Side chain by side chain: a nanobody against an SRPBCC domain protein

The target is an SRPBCC domain-containing protein from a Pyrinomonadaceae bacterium, or possibly one domain of it.

Target sequence: MSRTVNVPLANLYKAVANEKSRSSWLPEVGLVVRKATAHKSMRVTWKDGKTSLEINFLPKGDAKSQVVVQHSKLPDAKAAAKMKTFWGKALDQLRKSLGG

Starting nanobody: EVQLVESGGGLVQPGGSLRLSCAASGRTFNTVAVGWYRQAPGKGRELVAGIKVSTGYRGYADSVKGRFTISRDNAKNTLYLQMNSLRPEDTAVYYCAFIISYSTSGEIEERIYWGQGTLVTVSS

Modelled complex:
């Protein structure tokens, strides 16, 4: 699941990586950021303690950037479809929080 | 090192109440979130309630909203879960968890620490 936003890469990264900023569009408790590398990537254990997120950040010019969320280790296709819908909504809220 | 000790579990009838406690010791500075999880027999561990330290946001599983209350006493470094209107489906081992941040040179690393668990049985 990916979204392109009309903000510089650093702004997008902060909105996802900074715990306080992230809470405005993803108010989930129990996420564990195993590693985040500035402006590049985050590896996260989901709140279920079993599934994983790989989040990548891509520059799309000076005023645009892209976030890509891969949610892995989901147990079946039904779970994958549910989470695809969830991430679609969550990333739309992220885009809205960034003004577009 | 972080050590977490849960207490307050036991056998209770449906409709009853229990209060769980989690005493934390060791290096708990830079705690970013605290919470209670549970694991019913044959099931995976699930988040029941949590607090984000930076915002004070409290999140609850839908199955416990309105019945359970998470709270924290910073002076005693203790996390609580007040469980009211208990149901048989709340039967599980309850675990306290602290998520602690280890940041270095602009990189983020968080780790979760678990207690040993306290058993809650709700049965008539």
């Amino acid at each position: 699941m990916s979204r392109t936003v009309n903000v510089p890469l650093a702004n997008l990264y902060k909105a996802v990586a900074n715990e306080k900023s992230r809470s405005s569009w993803l108010p989930e408790v129990g996420l564990v950021v195993r590693k985040a590398t500035a402006h590049k990537s985050m590896r996260v254990t989901w709140k279920d303690g079993k599934t994983s997120l790989e989040i990548n950040f891509l520059p799309k010019g000076d005023a645009k950037s892209q976030v890509v969320v891969q949610h892995s280790k989901l147990p079946d296709a039904k779970a994958a479809a549910k989470m695809k819908t969830f991430w679609g909504k969550a990333l739309d809220q992220l885009r809205k929080s960034l003004g577009g | 090192e972080v050590q977490l000790v849960e207490s307050g579990g036991g056998l209770v009838q449906p409709g009853g109440s229990l209060r769980l406690s989690c005493a934390a010791s060791g290096r708990t500075f830079n705690t970013v979130a605290v919470g209670w999880y549970r694991q019913a027999p044959g099931k995976g561990r699930e988040l029941v309630a949590g607090i984000k330290v930076s915002t004070g946001y409290r999140g609850y599983a839908d199955s416990v909203k309105g019945r359970f209350t998470i709270s924290r006493d910073n002076a005693k470094n203790t996390l609580y879960l007040q469980m009211n209107s208990l149901r048989p489906e709340d039967t599980a081992v309850y675990y306290c968890a602290f998520i602690i941040s280890y940041s270095t040179s602009g990189e983020i690393e968080e780790r979760i620490y678990w207690g040993q668990g306290t058993l809650v049985t709700v049965s008539s």

The site centres on a target strand running from Val32 to Thr37, the loop from Pro27 to Leu31 that leads into it, and a helical patch carrying Glu19, Lys20 and Ser23. The nanobody lays CDR3 along the strand, while CDR2 faces the loop and helical patch. Residues are numbered sequentially along each chain, not by an antibody scheme.

All structures and binding effects here are computed, and only experiments could confirm them. Each mutant carries substitutions in the nanobody and is compared with the baseline, the best design so far. Substitutions are kept only when they improve on it.

The first mutant has isoleucine in place of Arg111 and tryptophan in place of Ile112. Predicted binding is greatly reduced. In the baseline, Ile112 rests against target Val32, which Arg111 only grazes. The bulky tryptophan may not fit there, but the mutant has no reliable pose, and either substitution could be responsible.

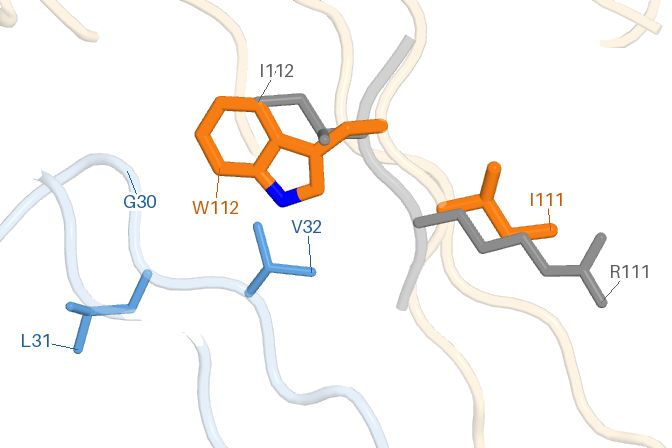
Tryptophan at 112 and isoleucine at 111 are overlaid on the baseline pose near target Gly30, Leu31 and Val32, with old side chains gray, new ones orange and target residues blue. The close-ups each come from a single predicted structure, whose polar contacts are dashed; the text counts only contacts that most of the models share.

With tyrosine in place of Lys52, the nanobody is expected to be a weaker binder. The lysine forms a salt bridge with target Glu19 and a hydrogen bond to Ser23. Tyrosine loses both, although it keeps the bond to the target's Glu28 backbone and lies against Glu19, Glu28 and Val29. Nanobody Val32 also meets Glu19, but the added packing apparently does not repay the loss.

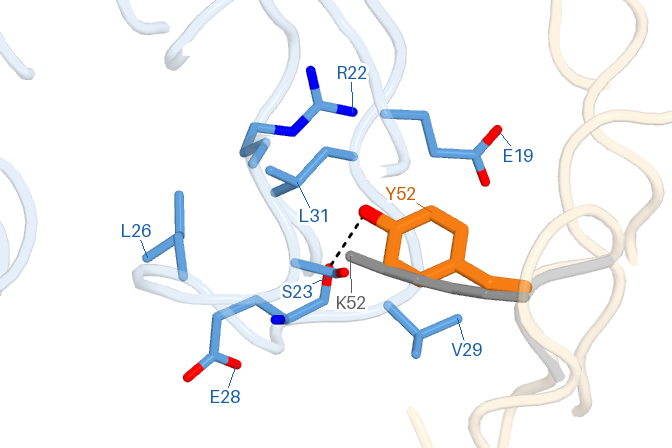
Tyrosine in place of Lys52, with target Glu19, Ser23, Glu28 and Val29.

Next come arginine in place of Ser54, phenylalanine in place of Tyr57 and threonine in place of Ile112. This mutant is far less likely to bind, by the model. In the baseline, Ser54 hydrogen-bonds to target Glu19, Tyr57 covers target Pro27 and Val29, and Ile112 meets target Val32. With no dependable structure, the damage cannot be traced to any one of them.

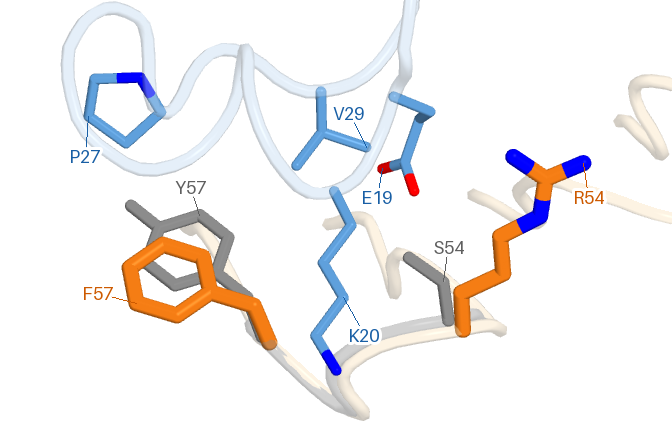
Phenylalanine at 57 and arginine at 54, overlaid on the baseline pose beside target Glu19, Lys20, Pro27 and Val29.

Glutamine in place of Glu109, together with asparagine in place of Glu110, sharply reduces predicted binding. Glu109 hardly meets the target, whereas Glu110 lies against target Val33 and pairs with its backbone. That makes the shorter side chain at 110 the likelier cause, though the model offers no trustworthy complex to check.

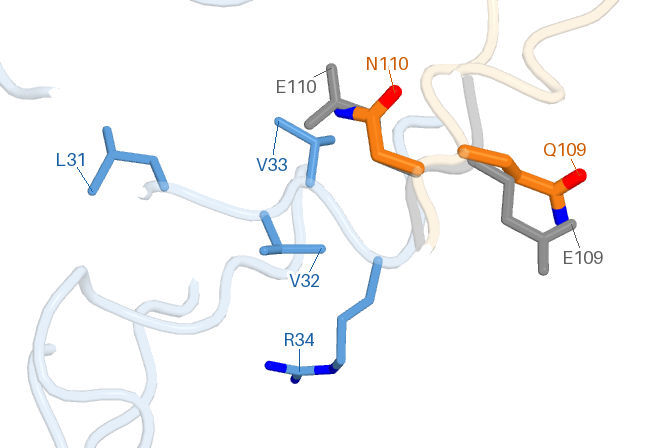
Asparagine at 110 and glutamine at 109, overlaid on the baseline pose along target Leu31 to Arg34.

A mutant with tyrosine in place of Ile51 and tryptophan in place of Ile99 is less likely to bind, by the model. Ile51 only brushes target Val29, while Ile99 sits against target Gly30 and Val32. Large rings could crowd the interface or disturb the nanobody itself, but their placement is uncertain.

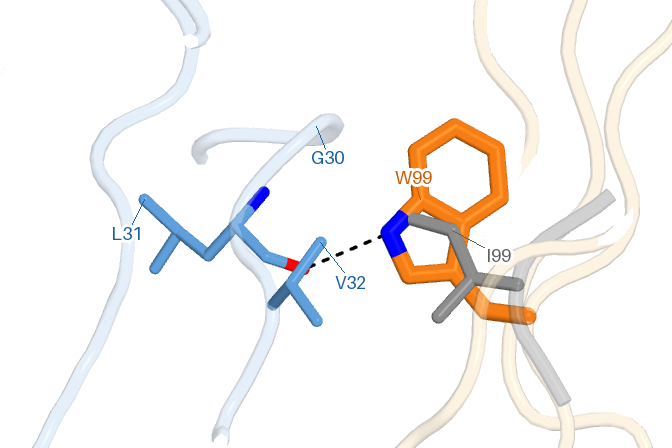
Tryptophan in place of Ile99, with target Gly30, Leu31 and Val32.

Valine in place of Glu109 leaves predicted binding essentially unchanged. Either residue just skims target Val33 and Arg34, so the negative charge seems to contribute little despite the nearby arginine. The starting design remains the baseline.

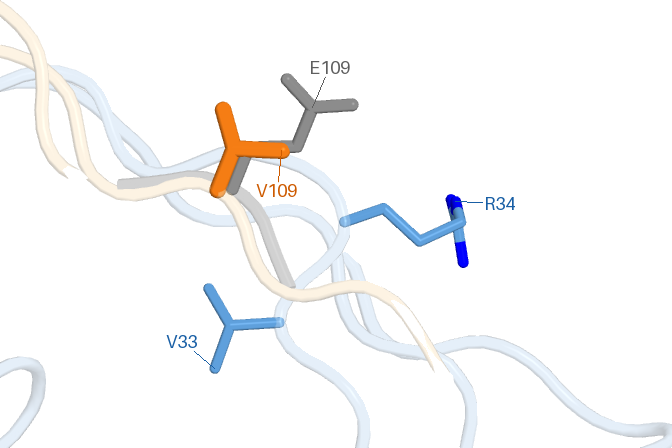
Valine in place of Glu109, with target Val33 and Arg34.

With glutamine in place of both Lys52 and Glu110, predicted binding is improved. Gln52 trades the lysine's contacts for a hydrogen bond to the backbone of target Glu19. Gln110 preserves the hold on target Val33 and adds its own bond to Glu19, plausibly because an amide can donate a hydrogen bond to a carboxylate that glutamate would repel. Nanobody Val32 and Thr55 settle against target Glu19 and Lys20 respectively, while Ser54 loses its bond to Glu19. Neither substitution can take sole credit, and both enter the baseline.

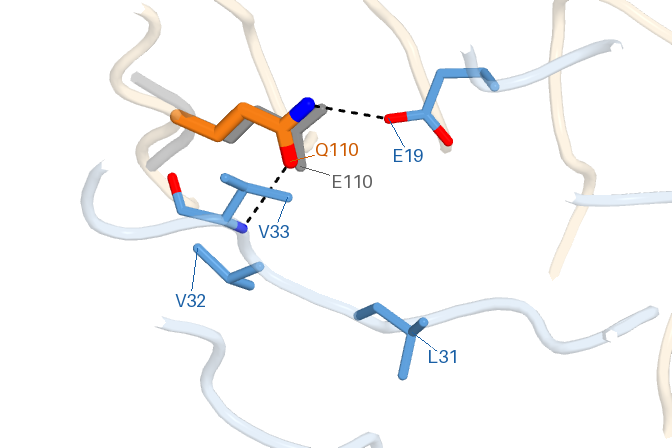
Glutamine in place of Glu110, with target Glu19 and Leu31 to Val33.

Arginine in place of Ser54 and proline in place of Ile108 are expected to make a weaker binder. Proline still touches target Ala36, but it has no backbone NH, and Ile108's main-chain bond to that residue disappears. So do the bonds from Gly106 to target Ala38 and from Gln52 to target Glu19. Arg54 makes little contact. Glu107 gains contacts with target Tyr13 and Ala38, seemingly too little to offset the disrupted strand pairing.

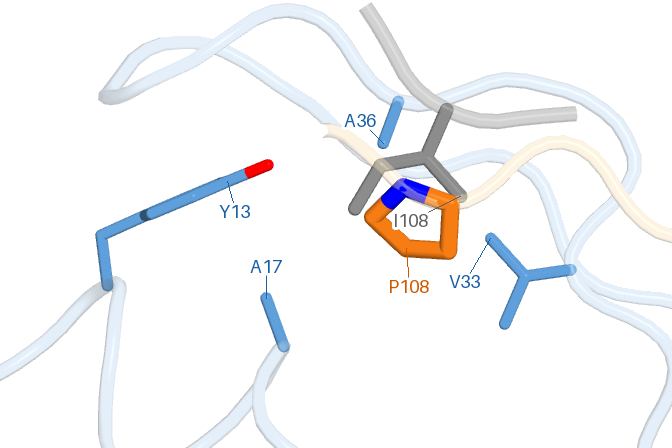
Proline in place of Ile108, with target Tyr13, Ala17, Val33 and Ala36.

Another mutant has lysine in place of Gln52, threonine in place of Glu109 and glutamate in place of Gln110. Predicted binding is reduced. Position 110 loses its bond to target Glu19, and the restored lysine, though it reaches target Ser23 and Val29, now lies near the target's positively charged Arg22. Thr109 stays peripheral, so the two reversions are the more probable cause.

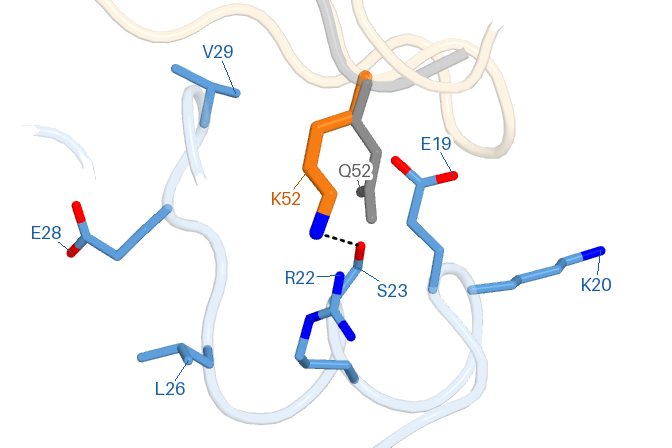
Lysine in place of Gln52, with target Glu19, Arg22, Ser23 and Val29.

Combining serine in place of Ile99, tyrosine in place of Glu107 and arginine in place of Gln110 makes the nanobody much less likely to bind, by the model. All three baseline residues engage the target: Ile99 at Gly30 and Val32, Glu107 at Thr37, and Gln110 at Glu19 and Val33. No convincing pose emerges to show which change matters most.

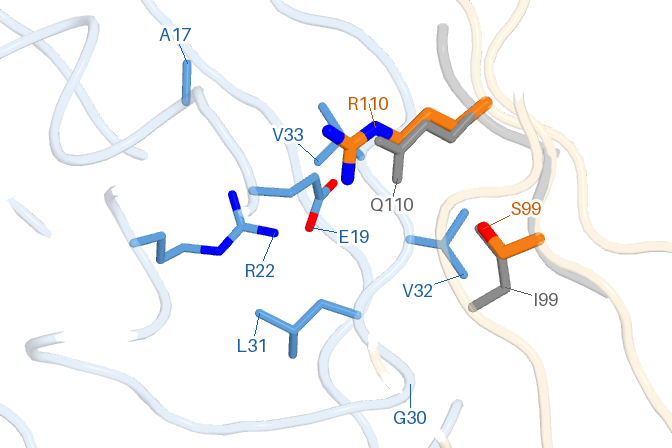
Arginine at 110 and serine at 99, overlaid on the baseline pose near target Glu19, Arg22 and Gly30 to Val33.

Leucine in place of the nanobody's own Val32 greatly reduces predicted binding. This CDR1 valine sits against target Glu19. Leucine is only one carbon larger and branches farther from the backbone, yet the model can no longer place the nanobody with confidence, which suggests a strict limit on size or shape.

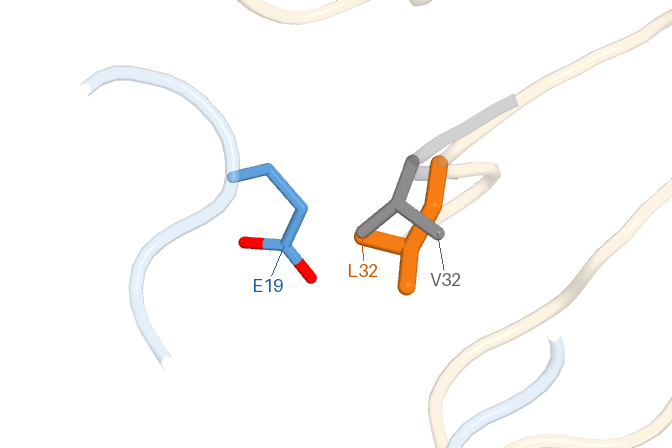
Leucine in place of nanobody Val32, with target Glu19.

With valine in place of Gln110, the design is expected to be a far weaker binder. Valine could in principle keep the backbone pairing with target Val33, but its side chain cannot make glutamine's hydrogen bond to Glu19. Although the mutant's pose is unresolved, this single substitution suggests that a long, polar side chain matters here.

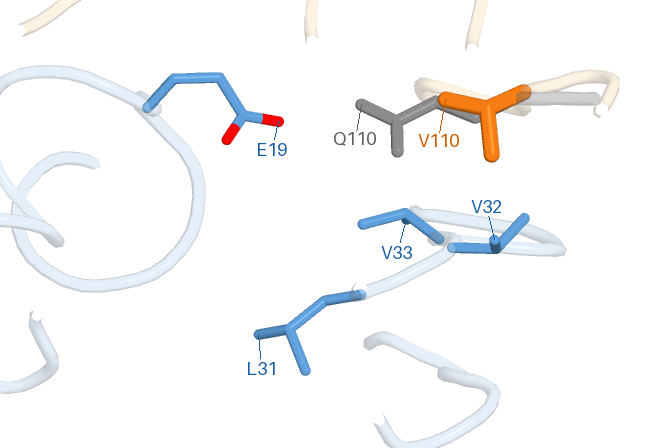
Valine in place of Gln110, overlaid on the baseline pose by target Glu19 and Leu31 to Val33.

Phenylalanine in place of Gly50 comes paired with isoleucine in place of Arg111, and predicted binding falls steeply. The original residues make only glancing contact, with target Val29 and Val32 respectively, and the mutant has no credible pose. The contacts do not explain this result.

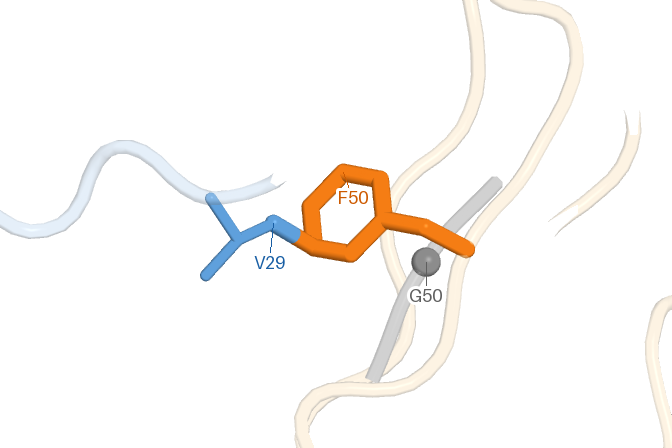
Phenylalanine in place of Gly50, with target Val29.

Glutamate in place of Thr55, phenylalanine in place of Glu107 and alanine in place of Ile112 give a mutant far less likely to bind, by the model. In the baseline, Thr55 leans on target Lys20, Glu107 hydrogen-bonds to target Thr37, and Ile112 now only grazes target Val32. Losing the polar group at 107 may contribute, but no reliable structure supports that guess.

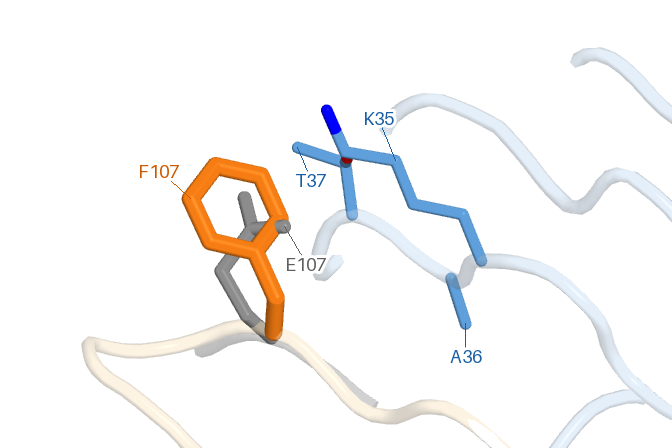
Phenylalanine in place of Glu107, with target Lys35, Ala36 and Thr37.

Leucine in place of Gln52 improves predicted binding. The hydrogen bond to the target's Glu19 backbone gives way to packing against Val29, and nanobody Ser54 comes to rest on target Lys20. A medium-sized hydrophobic side chain seems to suit the loop's nonpolar surface. Lysine and tyrosine also reach Val29, so the benefit probably depends on shape and the lack of a polar group as well as on contact. Leu52 joins the baseline.

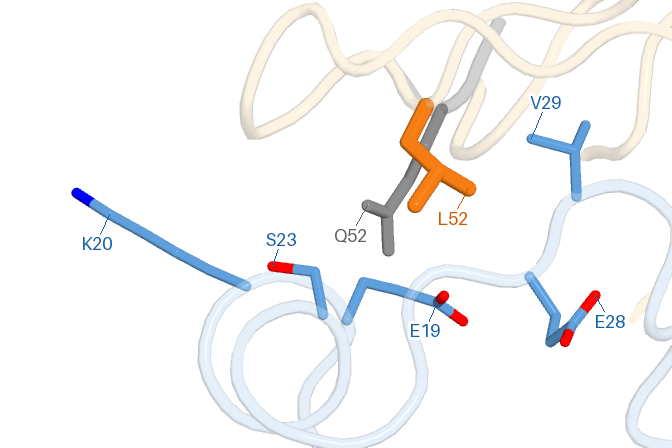
Leucine in place of Gln52, with target Glu19, Lys20, Glu28 and Val29.

A mutant with threonine in place of Ser103, glutamate in place of Gly106 and valine in place of Glu109 is expected to be a stronger binder. The contacts say little about why. Position 103 has no steady partner before or after, Glu106 keeps glycine's backbone bond with target Ala38, and Val109, neutral on its own earlier, stays at the margin. Ile108 does pick up packing against target Ala36. Replacing a flexible glycine might steady CDR3, but that effect is not isolated. All three substitutions are kept.

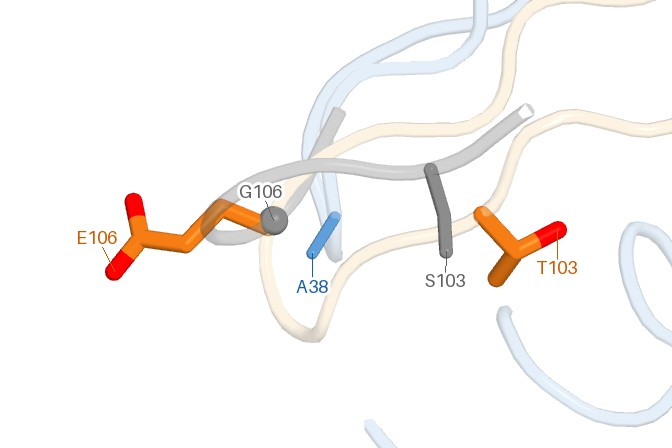
Glutamate in place of Gly106 and threonine in place of Ser103, with target Ala38.

With aspartate in place of Ile99, predicted binding is greatly reduced. Isoleucine covers target Gly30 and Val32, a nonpolar patch where a carboxylate would probably shed water without finding a charged partner. The model finds no secure pose, and Ile99 stays.

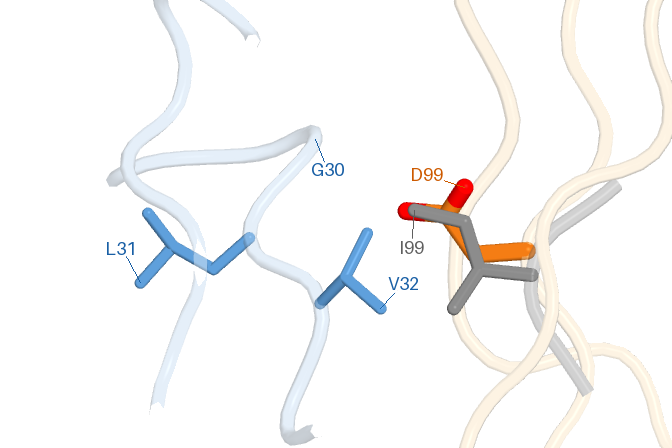
Aspartate in place of Ile99, with target Gly30, Leu31 and Val32.

The best design overall carries Leu52, Thr103, Glu106, Val109 and Gln110. It is expected to be a much stronger binder than the starting nanobody, and its interface is predicted with confidence.

Final sequence: EVQLVESGGGLVQPGGSLRLSCAASGRTFNTVAVGWYRQAPGKGRELVAGILVSTGYRGYADSVKGRFTISRDNAKNTLYLQMNSLRPEDTAVYYCAFIISYTTSEEIVQRIYWGQGTLVTVSS

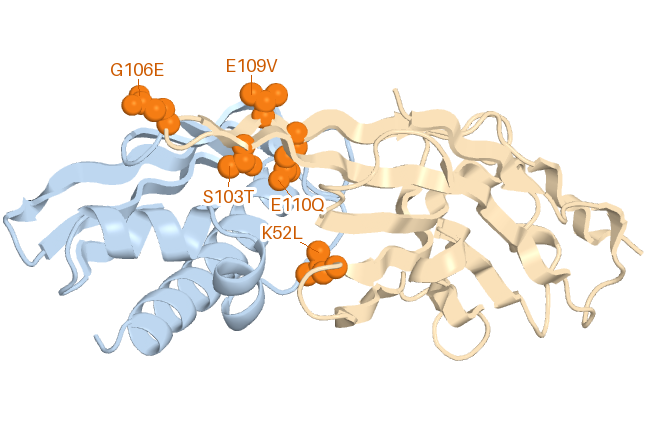
The whole final complex, with the target pale blue, the nanobody pale orange and the side chains that differ from the start as orange spheres.

Against this target, the predictions favor a CDR3 that pairs backbone to backbone along the strand and just beyond it, with nanobody positions 110, 108 and 106 meeting target Val33, Ala36 and Ala38. Glutamine suits 110, where it also reaches target Glu19, and Glu107 offers a polar partner to target Lys35 or Thr37. Around the target loop they favor hydrophobic packing: Leu52, Tyr57 and framework Leu47 around Val29, and Ile99 over Gly30 and Val32. In CDR1, a compact valine at 32 fits against target Glu19.

The predictions argue most directly against aspartate at nanobody position 99, valine at 110, leucine at 32 and tyrosine at 52. Proline at 108, aromatic rings at 50, 51, 99 or 107, and changes to Arg111 or Ile112 also look risky, although those appear only alongside other substitutions.